# Editing a minibinder against RsbW

A lone tryptophan stands out among the mostly helical residues of this site on RsbW, a serine/threonine-protein kinase from Saccharopolyspora antimicrobica. Nothing here has been made or tested: structures and binding effects alike are computed.

Target sequence: MVASQVPGDMHPVDVVVPVRQDEVGLAAVAATVAREDGFSAELVDDLLVVVQAVGAVLDTLAVSQAAARWQFRPRADGLAISAEVRTECTVAWPVSTWTAWHVLHSLVSEVASQDLNRAQTHRVRITARWQGIDLPNVQDATADQ

Starting binder, 69 residues: SSSEESEEEEEDKAFLRRVVKRLPKRIAEFIRRFAKTDPKLLKLLAEVLKEMGLDEDAEEALEVLKEYQ

Modelled complex:
Amino acid sequence: MVASQVPGDMHPVDVVVPVRQDEVGLAAVAATVAREDGFSAELVDDLLVVVQAVGAVLDTLAVSQAAARWQFRPRADGLAISAEVRTECTVAWPVSTWTAWHVLHSLVSEVASQDLNRAQTHRVRITARWQGIDLPNVQDATADQ
Amino acid sequence: SSSEESEEEEEDKAFLRRVVKRLPKRIAEFIRRFAKTDPKLLKLLAEVLKEMGLDEDAEEALEVLKEYQ
């Protein structure tokens, strides 16, 4: 009956939404996940900006009429966010994508992209680990200069 | 060359304008974290903030930029 402790006992939330649409609905889902994971209202506002930034990256990479698959996975110290879309940008990202990426990188503690190029489809997955603003930041390391 | 750099700058500013439109009321904390990533983009952000009429936030971005120089 009592199994080994599983990180993130709450189920991941998995939604599929059209790119460039339904931002209000996606924000509501993210907010619900964050509140159930015990985040303060202030941290929920910051999460919503993170979600918007991930969406901006996807918007620059997605094929026409793409749908994005989002997953929100609660963690003990934050939230893992995953989103993926079909893309034709398999070799080099547009300049606008790199700018969006830098913005996203400024909002989260870890961010990565993964090319999921299989057979007939090319997809990109963006993963981010958001732990809130109160985390120790890189400034302590650069301040030693 | 310079013409290519101008086009990249315009695209960067257009994106930053879209980001600013979506930012919550926590612009000041975003500016500080953004400064740690790329000071050149911080300068562009300050220009965007001025163009959008967000003068107080633009002044904060410029003050943060001076701290990195």

The starting binder, our first working design, has no reliably predicted pose. Edited positions always belong to the binder.

## Round 1

With D to A at position 12, R to D at 22 and K to G at 36, the predicted complex is about as stable as before. Trading these charges yields no dependable pose, so the edits are dropped.

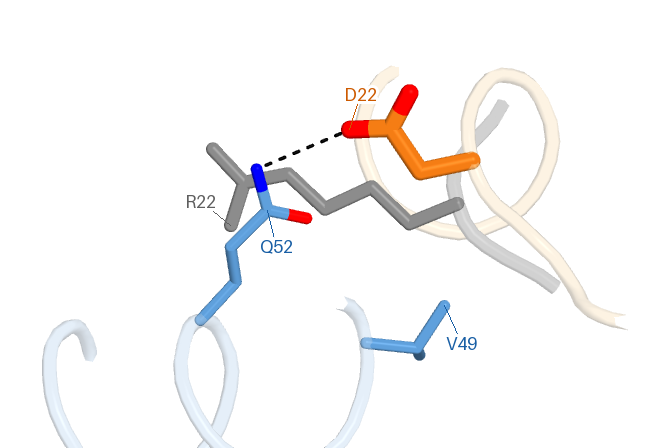
R to D at position 22 near target V49 and Q52, with the old binder laid onto the new pose (old side chain gray, new orange, target blue). Only one of the repeated predictions is pictured each time, with dashes for its possible hydrogen bonds; the description keeps to bonds found in a majority of the models.

## Round 2

The variant with F to Y at position 15, V to T at 19 and R to Q at 26 is predicted to bind less avidly than the working design. The first two edits add hydroxyls to helix 1, but without a trustworthy pose the cause stays open.

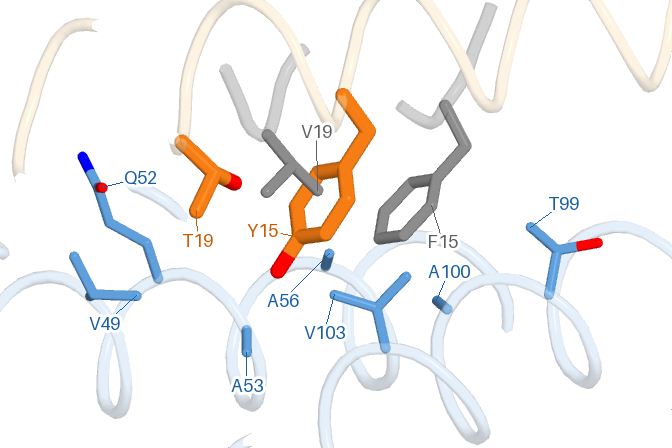
F to Y at position 15 and V to T at 19, with target V49, A53 and V103.

## Round 3

E to L at position 11 and E to D at 29 are predicted to preserve affinity. Removing an acid from helix 1 and shortening one in helix 2 leaves the docking unresolved, and neither edit stays.

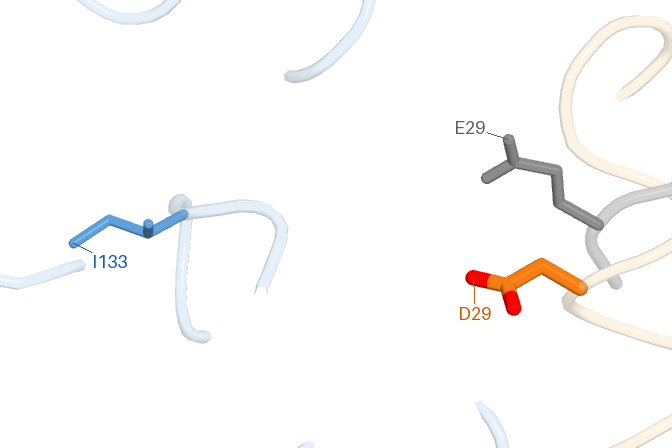
E to D at position 29, with target I133.

## Round 4

Against the working design, D to H at position 12, R to S at 22 and R to T at 26 lose on predicted binding. Two long, positive side chains disappear, though no reliable contacts explain the loss.

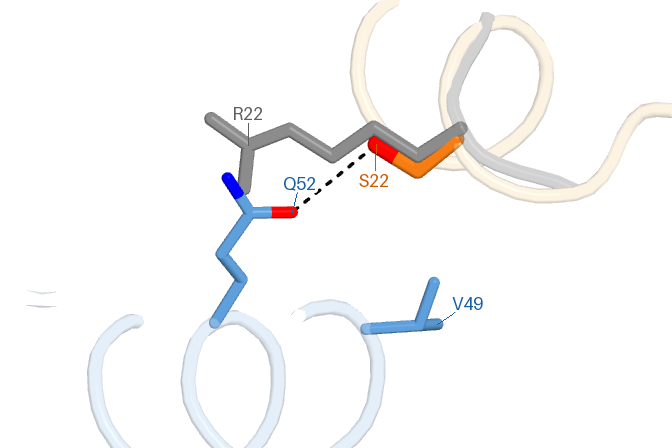
R to S at position 22 near target V49 and Q52, with the old binder laid onto the new pose.

## Round 5

E to R at position 11, D to E at 12 and L to K at 23 leave an equally good binder, by prediction. The added positive charge does not settle the pose, and the starting sequence stands.

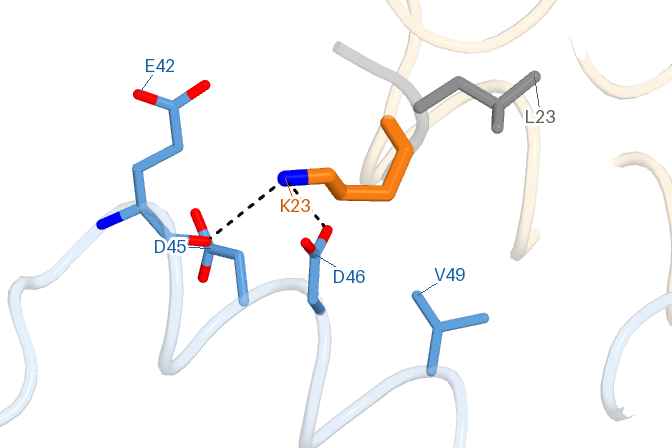
L to K at position 23 near target E42, D45 and D46, with the old binder laid onto the new pose.

## Round 6

Once D to L at position 12 and F to V at 15 are made, the modelled interaction is undermined. Helix 1 swaps an acid and an aromatic ring for aliphatic groups, but the placement is too uncertain to say which matters.

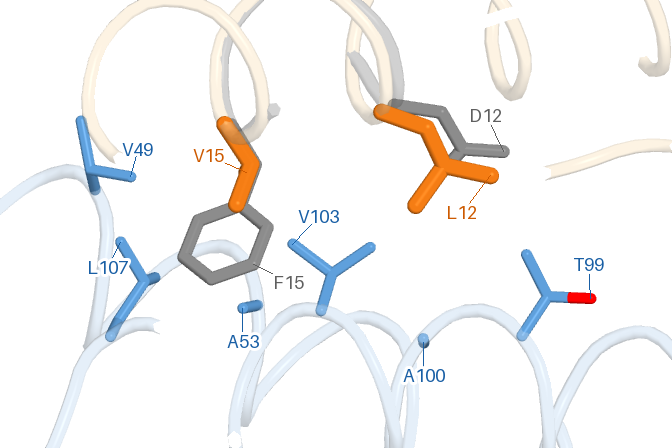
F to V at position 15 and D to L at 12 near target T99 and V103, with the old binder laid onto the new pose.

## Round 7

Owing to D to A at position 12 and T to S at 37, the predicted complex strengthens greatly. A well-defined pose emerges: A12 in helix 1 rests against target S96 and T99, and the loop residue S37 against target H102. Smaller side chains may allow a closer approach. Alanine brought no gain alongside other edits in round 1, so the credit stays shared. This becomes the working design.

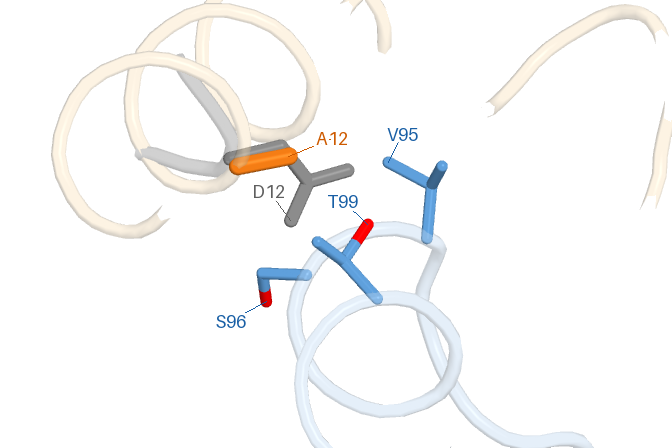
D to A at position 12 near target V95, S96 and T99, with the old binder laid onto the new pose.

## Round 8

The variant with F to A at position 34 and E to Y at 67 is expected to bind less avidly than the working design. F34 in helix 2 covers target H102 and V103, which alanine cannot reach, and binder L41 also loses target W98. Position 67 makes no lasting contact either way, so the missing ring is the likelier cause.

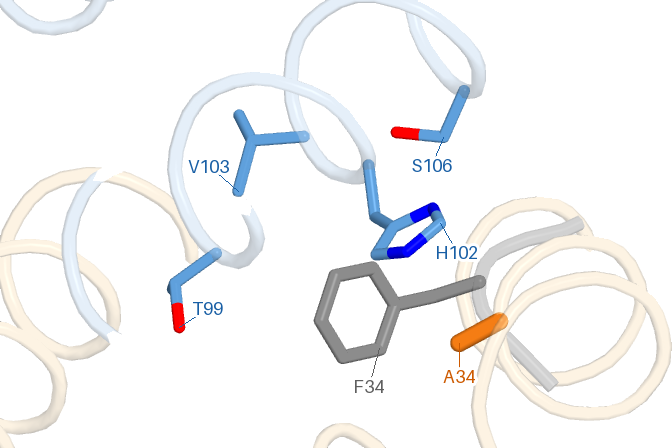
F to A at position 34, with target H102, V103 and S106.

## Round 9

R to E at position 18 and F to M at 34 are predicted to preserve affinity. Position 18 only grazes target Q52 with either charge. M34 keeps target V103, gives up H102 and gains a backbone hydrogen bond to target S106. Elsewhere, binder F15 and F30 gain packing while A12 and L16 lose some, an apparently even trade that is not kept.

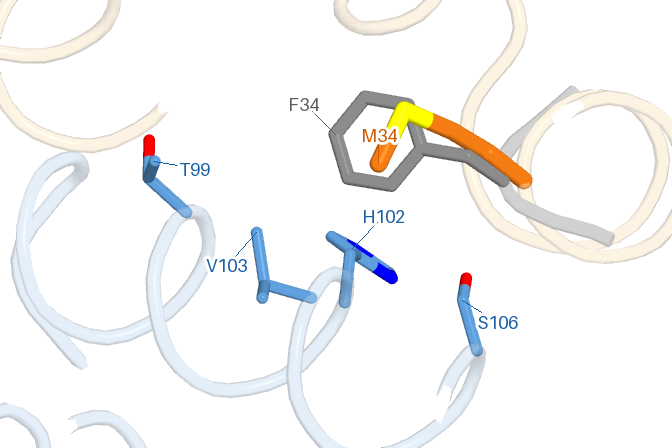
F to M at position 34, with target T99, H102 and V103.

## Round 10

Against the working design, E to R at position 8 and K to M at 25 lose heavily on computed binding. E8 in helix 1 lies against target P94 and hydrogen-bonds to target S96, whereas arginine merely brushes V95. Binder A12, R22 and L41 lose contacts too. With position 25 off the interface, the loss of the hydrogen-bond acceptor is the better suspect.

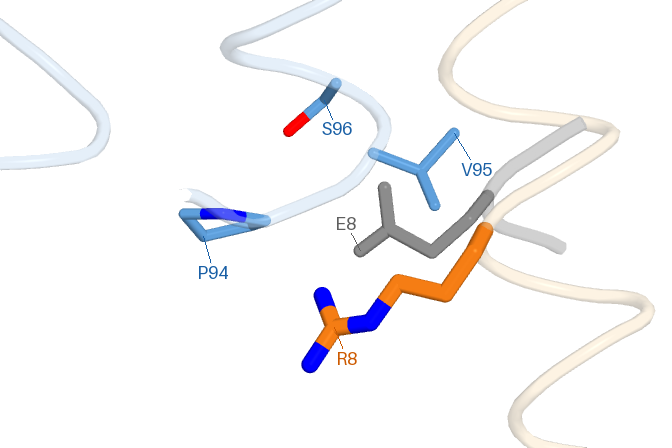
E to R at position 8, with target P94, V95 and S96.

## Round 11

F to M at position 34, D to P at 38 and L to V at 41 leave a stronger binder, by prediction. Flexible M34 adds target S106 to the H102 and V103 that phenylalanine covered. The loop's P38 meets target H102, where aspartate had no steady partner. V41 in helix 3 keeps target W98 and exchanges H102 for T99.

Nonpolar packing around the histidine may outweigh the lost salt bridge between binder R22 and target D45. No edit is isolated, and M34 only tied in round 9. All three enter the working design.

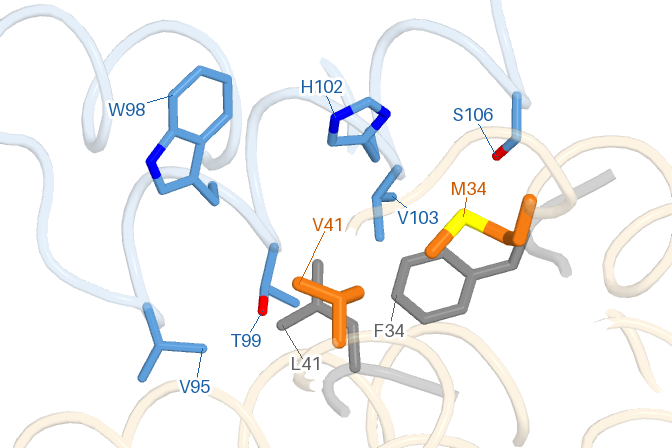
F to M at position 34 and L to V at 41, with target W98, T99, H102 and V103.

## Round 12

Once L to N at position 16 and L to Y at 23 are made, the modelled interaction is severely undermined. L16 sits against target T99 and L23 skims target L107, but the variant has no dependable pose. A polar amide or a bulky ring may fit poorly where leucine sat.

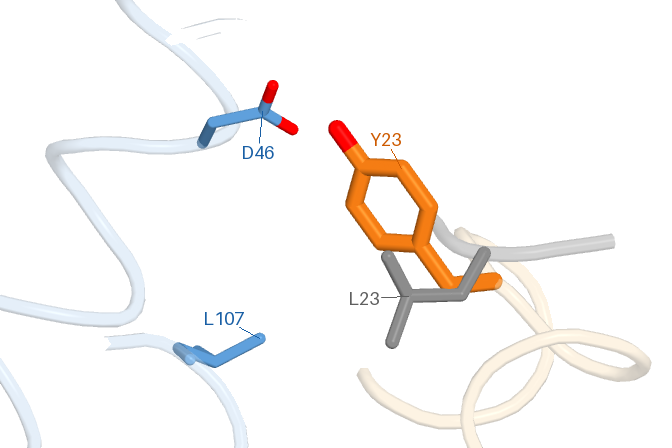
L to Y at position 23 near target D46 and L107, with the variant laid onto the earlier pose.

## Round 13

Owing to E to D at position 9, R to I at 22 and E to D at 47, the predicted complex weakens sharply. D9 loses a faint touch on target V95, and position 47 stays off the interface. I22 keeps target V49 and also meets D45, an acid presumably better suited to arginine. Binder E8 loses its hydrogen bond to target S96, which may contribute.

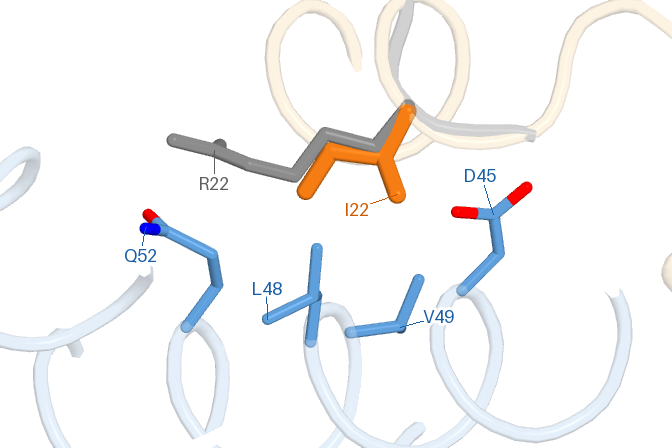
R to I at position 22 near target D45 and V49, with the old binder laid onto the new pose.

## Round 14

The variant with F to L at position 15 and F to Y at 30 is predicted to bind far less avidly than the working design. F15 nestles among target V49, A53, A100 and V103, while F30 lies on target V103 and S106. Afterwards the pose is unreliable. Leucine may underfill that nonpolar patch, or tyrosine's hydroxyl may be hard to accommodate.

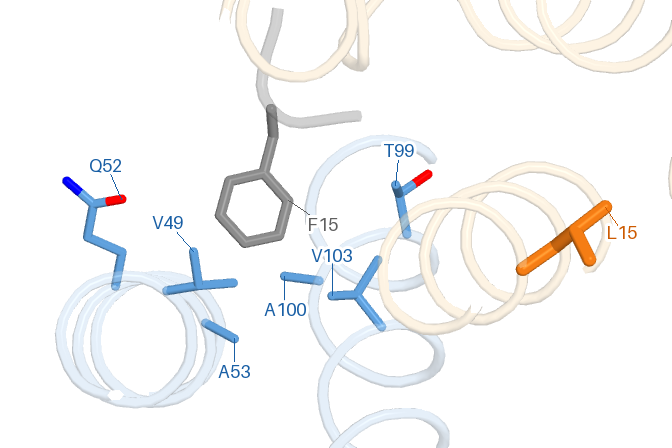
F to L at position 15 near target V49, A53, A100 and V103, with the variant laid onto the earlier pose.

## Round 15

E to L at position 9, A to I at 12 and E to V at 29 are predicted to reduce affinity. L9 leaves target V95, and V29 retains target L135. I12 adds V95 to alanine's partners, but its bulk may displace helix 1: binder E11 loses target S96, and E8 leaves target P94 and moves its hydrogen bond to the S96 backbone.

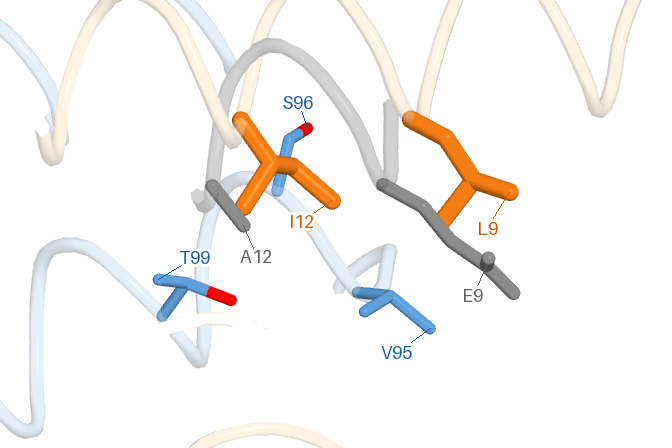
A to I at position 12 and E to L at 9, with target V95, S96 and T99.

## Round 16

Against the working design, E to P at position 8, A to T at 12 and F to I at 15 lose on predicted binding by a wide margin. All three original residues engage the target from helix 1, and no credible pose survives. Proline cannot reproduce the side-chain bond to target S96, proline and threonine suit helices less well, and isoleucine lacks the ring, so several causes are plausible.

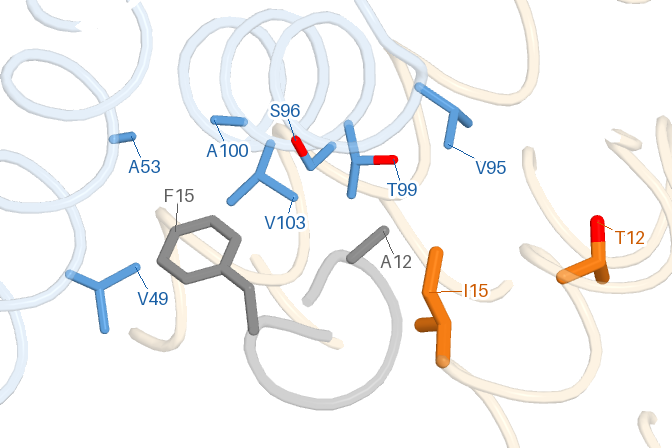
F to I at position 15 and A to T at 12 near target S96, T99 and V103, with the variant laid onto the earlier pose.

## Round 17

M to Y at position 34 and K to Y at 40 leave a much weaker binder, by prediction. Y34 loses all of methionine's contacts, while Y40 in helix 3 keeps target V95 and adds W98. The pose shifts, forming salt bridges to target D45 and E42 but breaking the hydrogen bonds from binder E8 and R33 to target S96 and S106. Since phenylalanine fits at 34, the hydroxyl there or the new ring at 40 may be responsible.

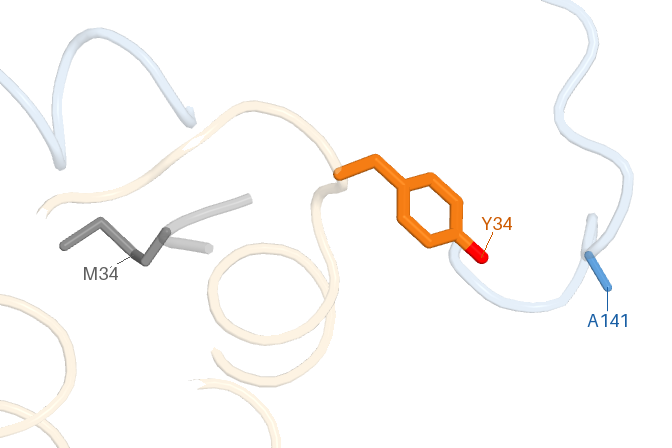
M to Y at position 34 with target A141, the old binder laid onto the new pose.

## Round 18

Once E to S at position 4 and R to Y at 22 are made, the modelled interaction is undermined. Position 4 has no steady partner, and Y22 touches target V49 just as arginine does. The contacts do not explain the loss, though removing positive charge near target D45 and D46 might.

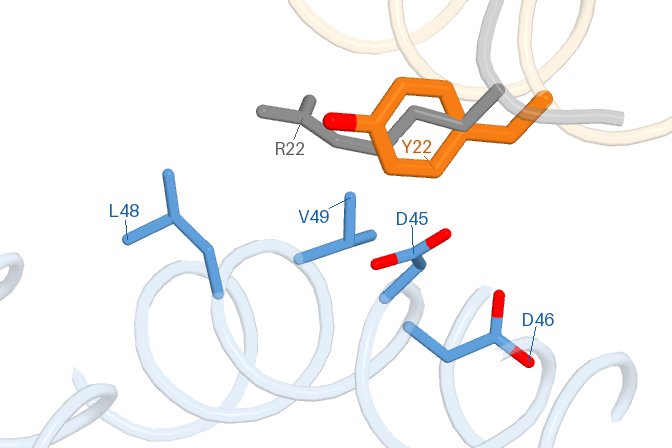
R to Y at position 22, with target D45, D46 and V49.

## Round 19

Owing to R to P at position 26 and E to M at 29, the predicted complex weakens greatly. The loop's R26 forms a salt bridge with target D46, and E29 leans on target L135. The variant cannot be placed reliably, perhaps because proline removes that charge pair and stiffens the loop.

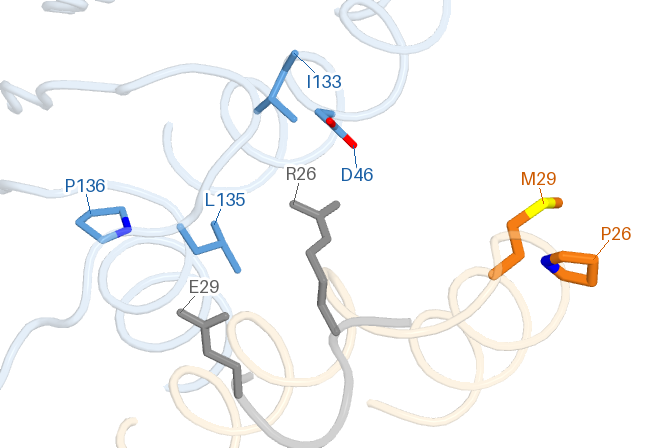
R to P at position 26 and E to M at 29 near target D46 and L135, with the variant laid onto the earlier pose.

## What the target wants

The best design comes from round 11. It carries A12, M34, S37, P38 and V41 and is predicted to bind far better than the start.

Final binder: SSSEESEEEEEAKAFLRRVVKRLPKRIAEFIRRMAKSPPKVLKLLAEVLKEMGLDEDAEEALEVLKEYQ

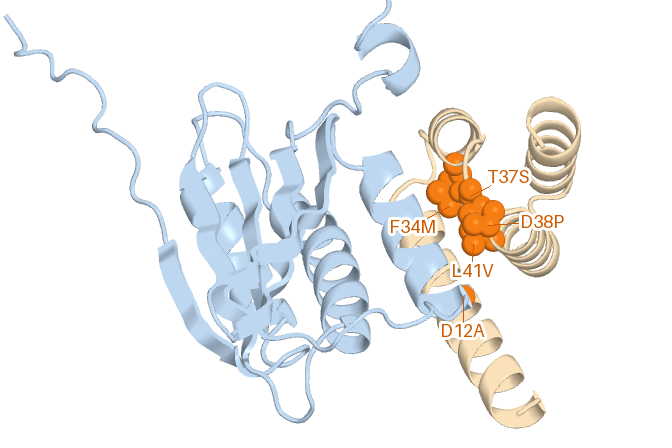
The whole final complex, target pale blue and binder pale orange, with side chains that differ from the start as orange spheres.

The predictions favor a nonpolar center, with binder F15, V19, F30 and M34 gathered around target V103. They favor compact residues nearby: A12 against target S96 and T99, S37 and P38 against H102, and V41 against W98 and T99. Binder L16 adds packing on target T99, and K40 and L44 on V95.

At the rim, the favored design pairs binder E8 with target S96, R18 with Q52, R26 with D46, and R33 with the backbone of S106 and P136. It also keeps R22 against target V49, near the acidic patch.

Because edits always come in groups, the cautions are inferences. The predictions disfavor replacing F15 or L16, adding bulk at position 12, placing alanine or tyrosine at 34, and giving up E8 or the arginines at 22 and 26.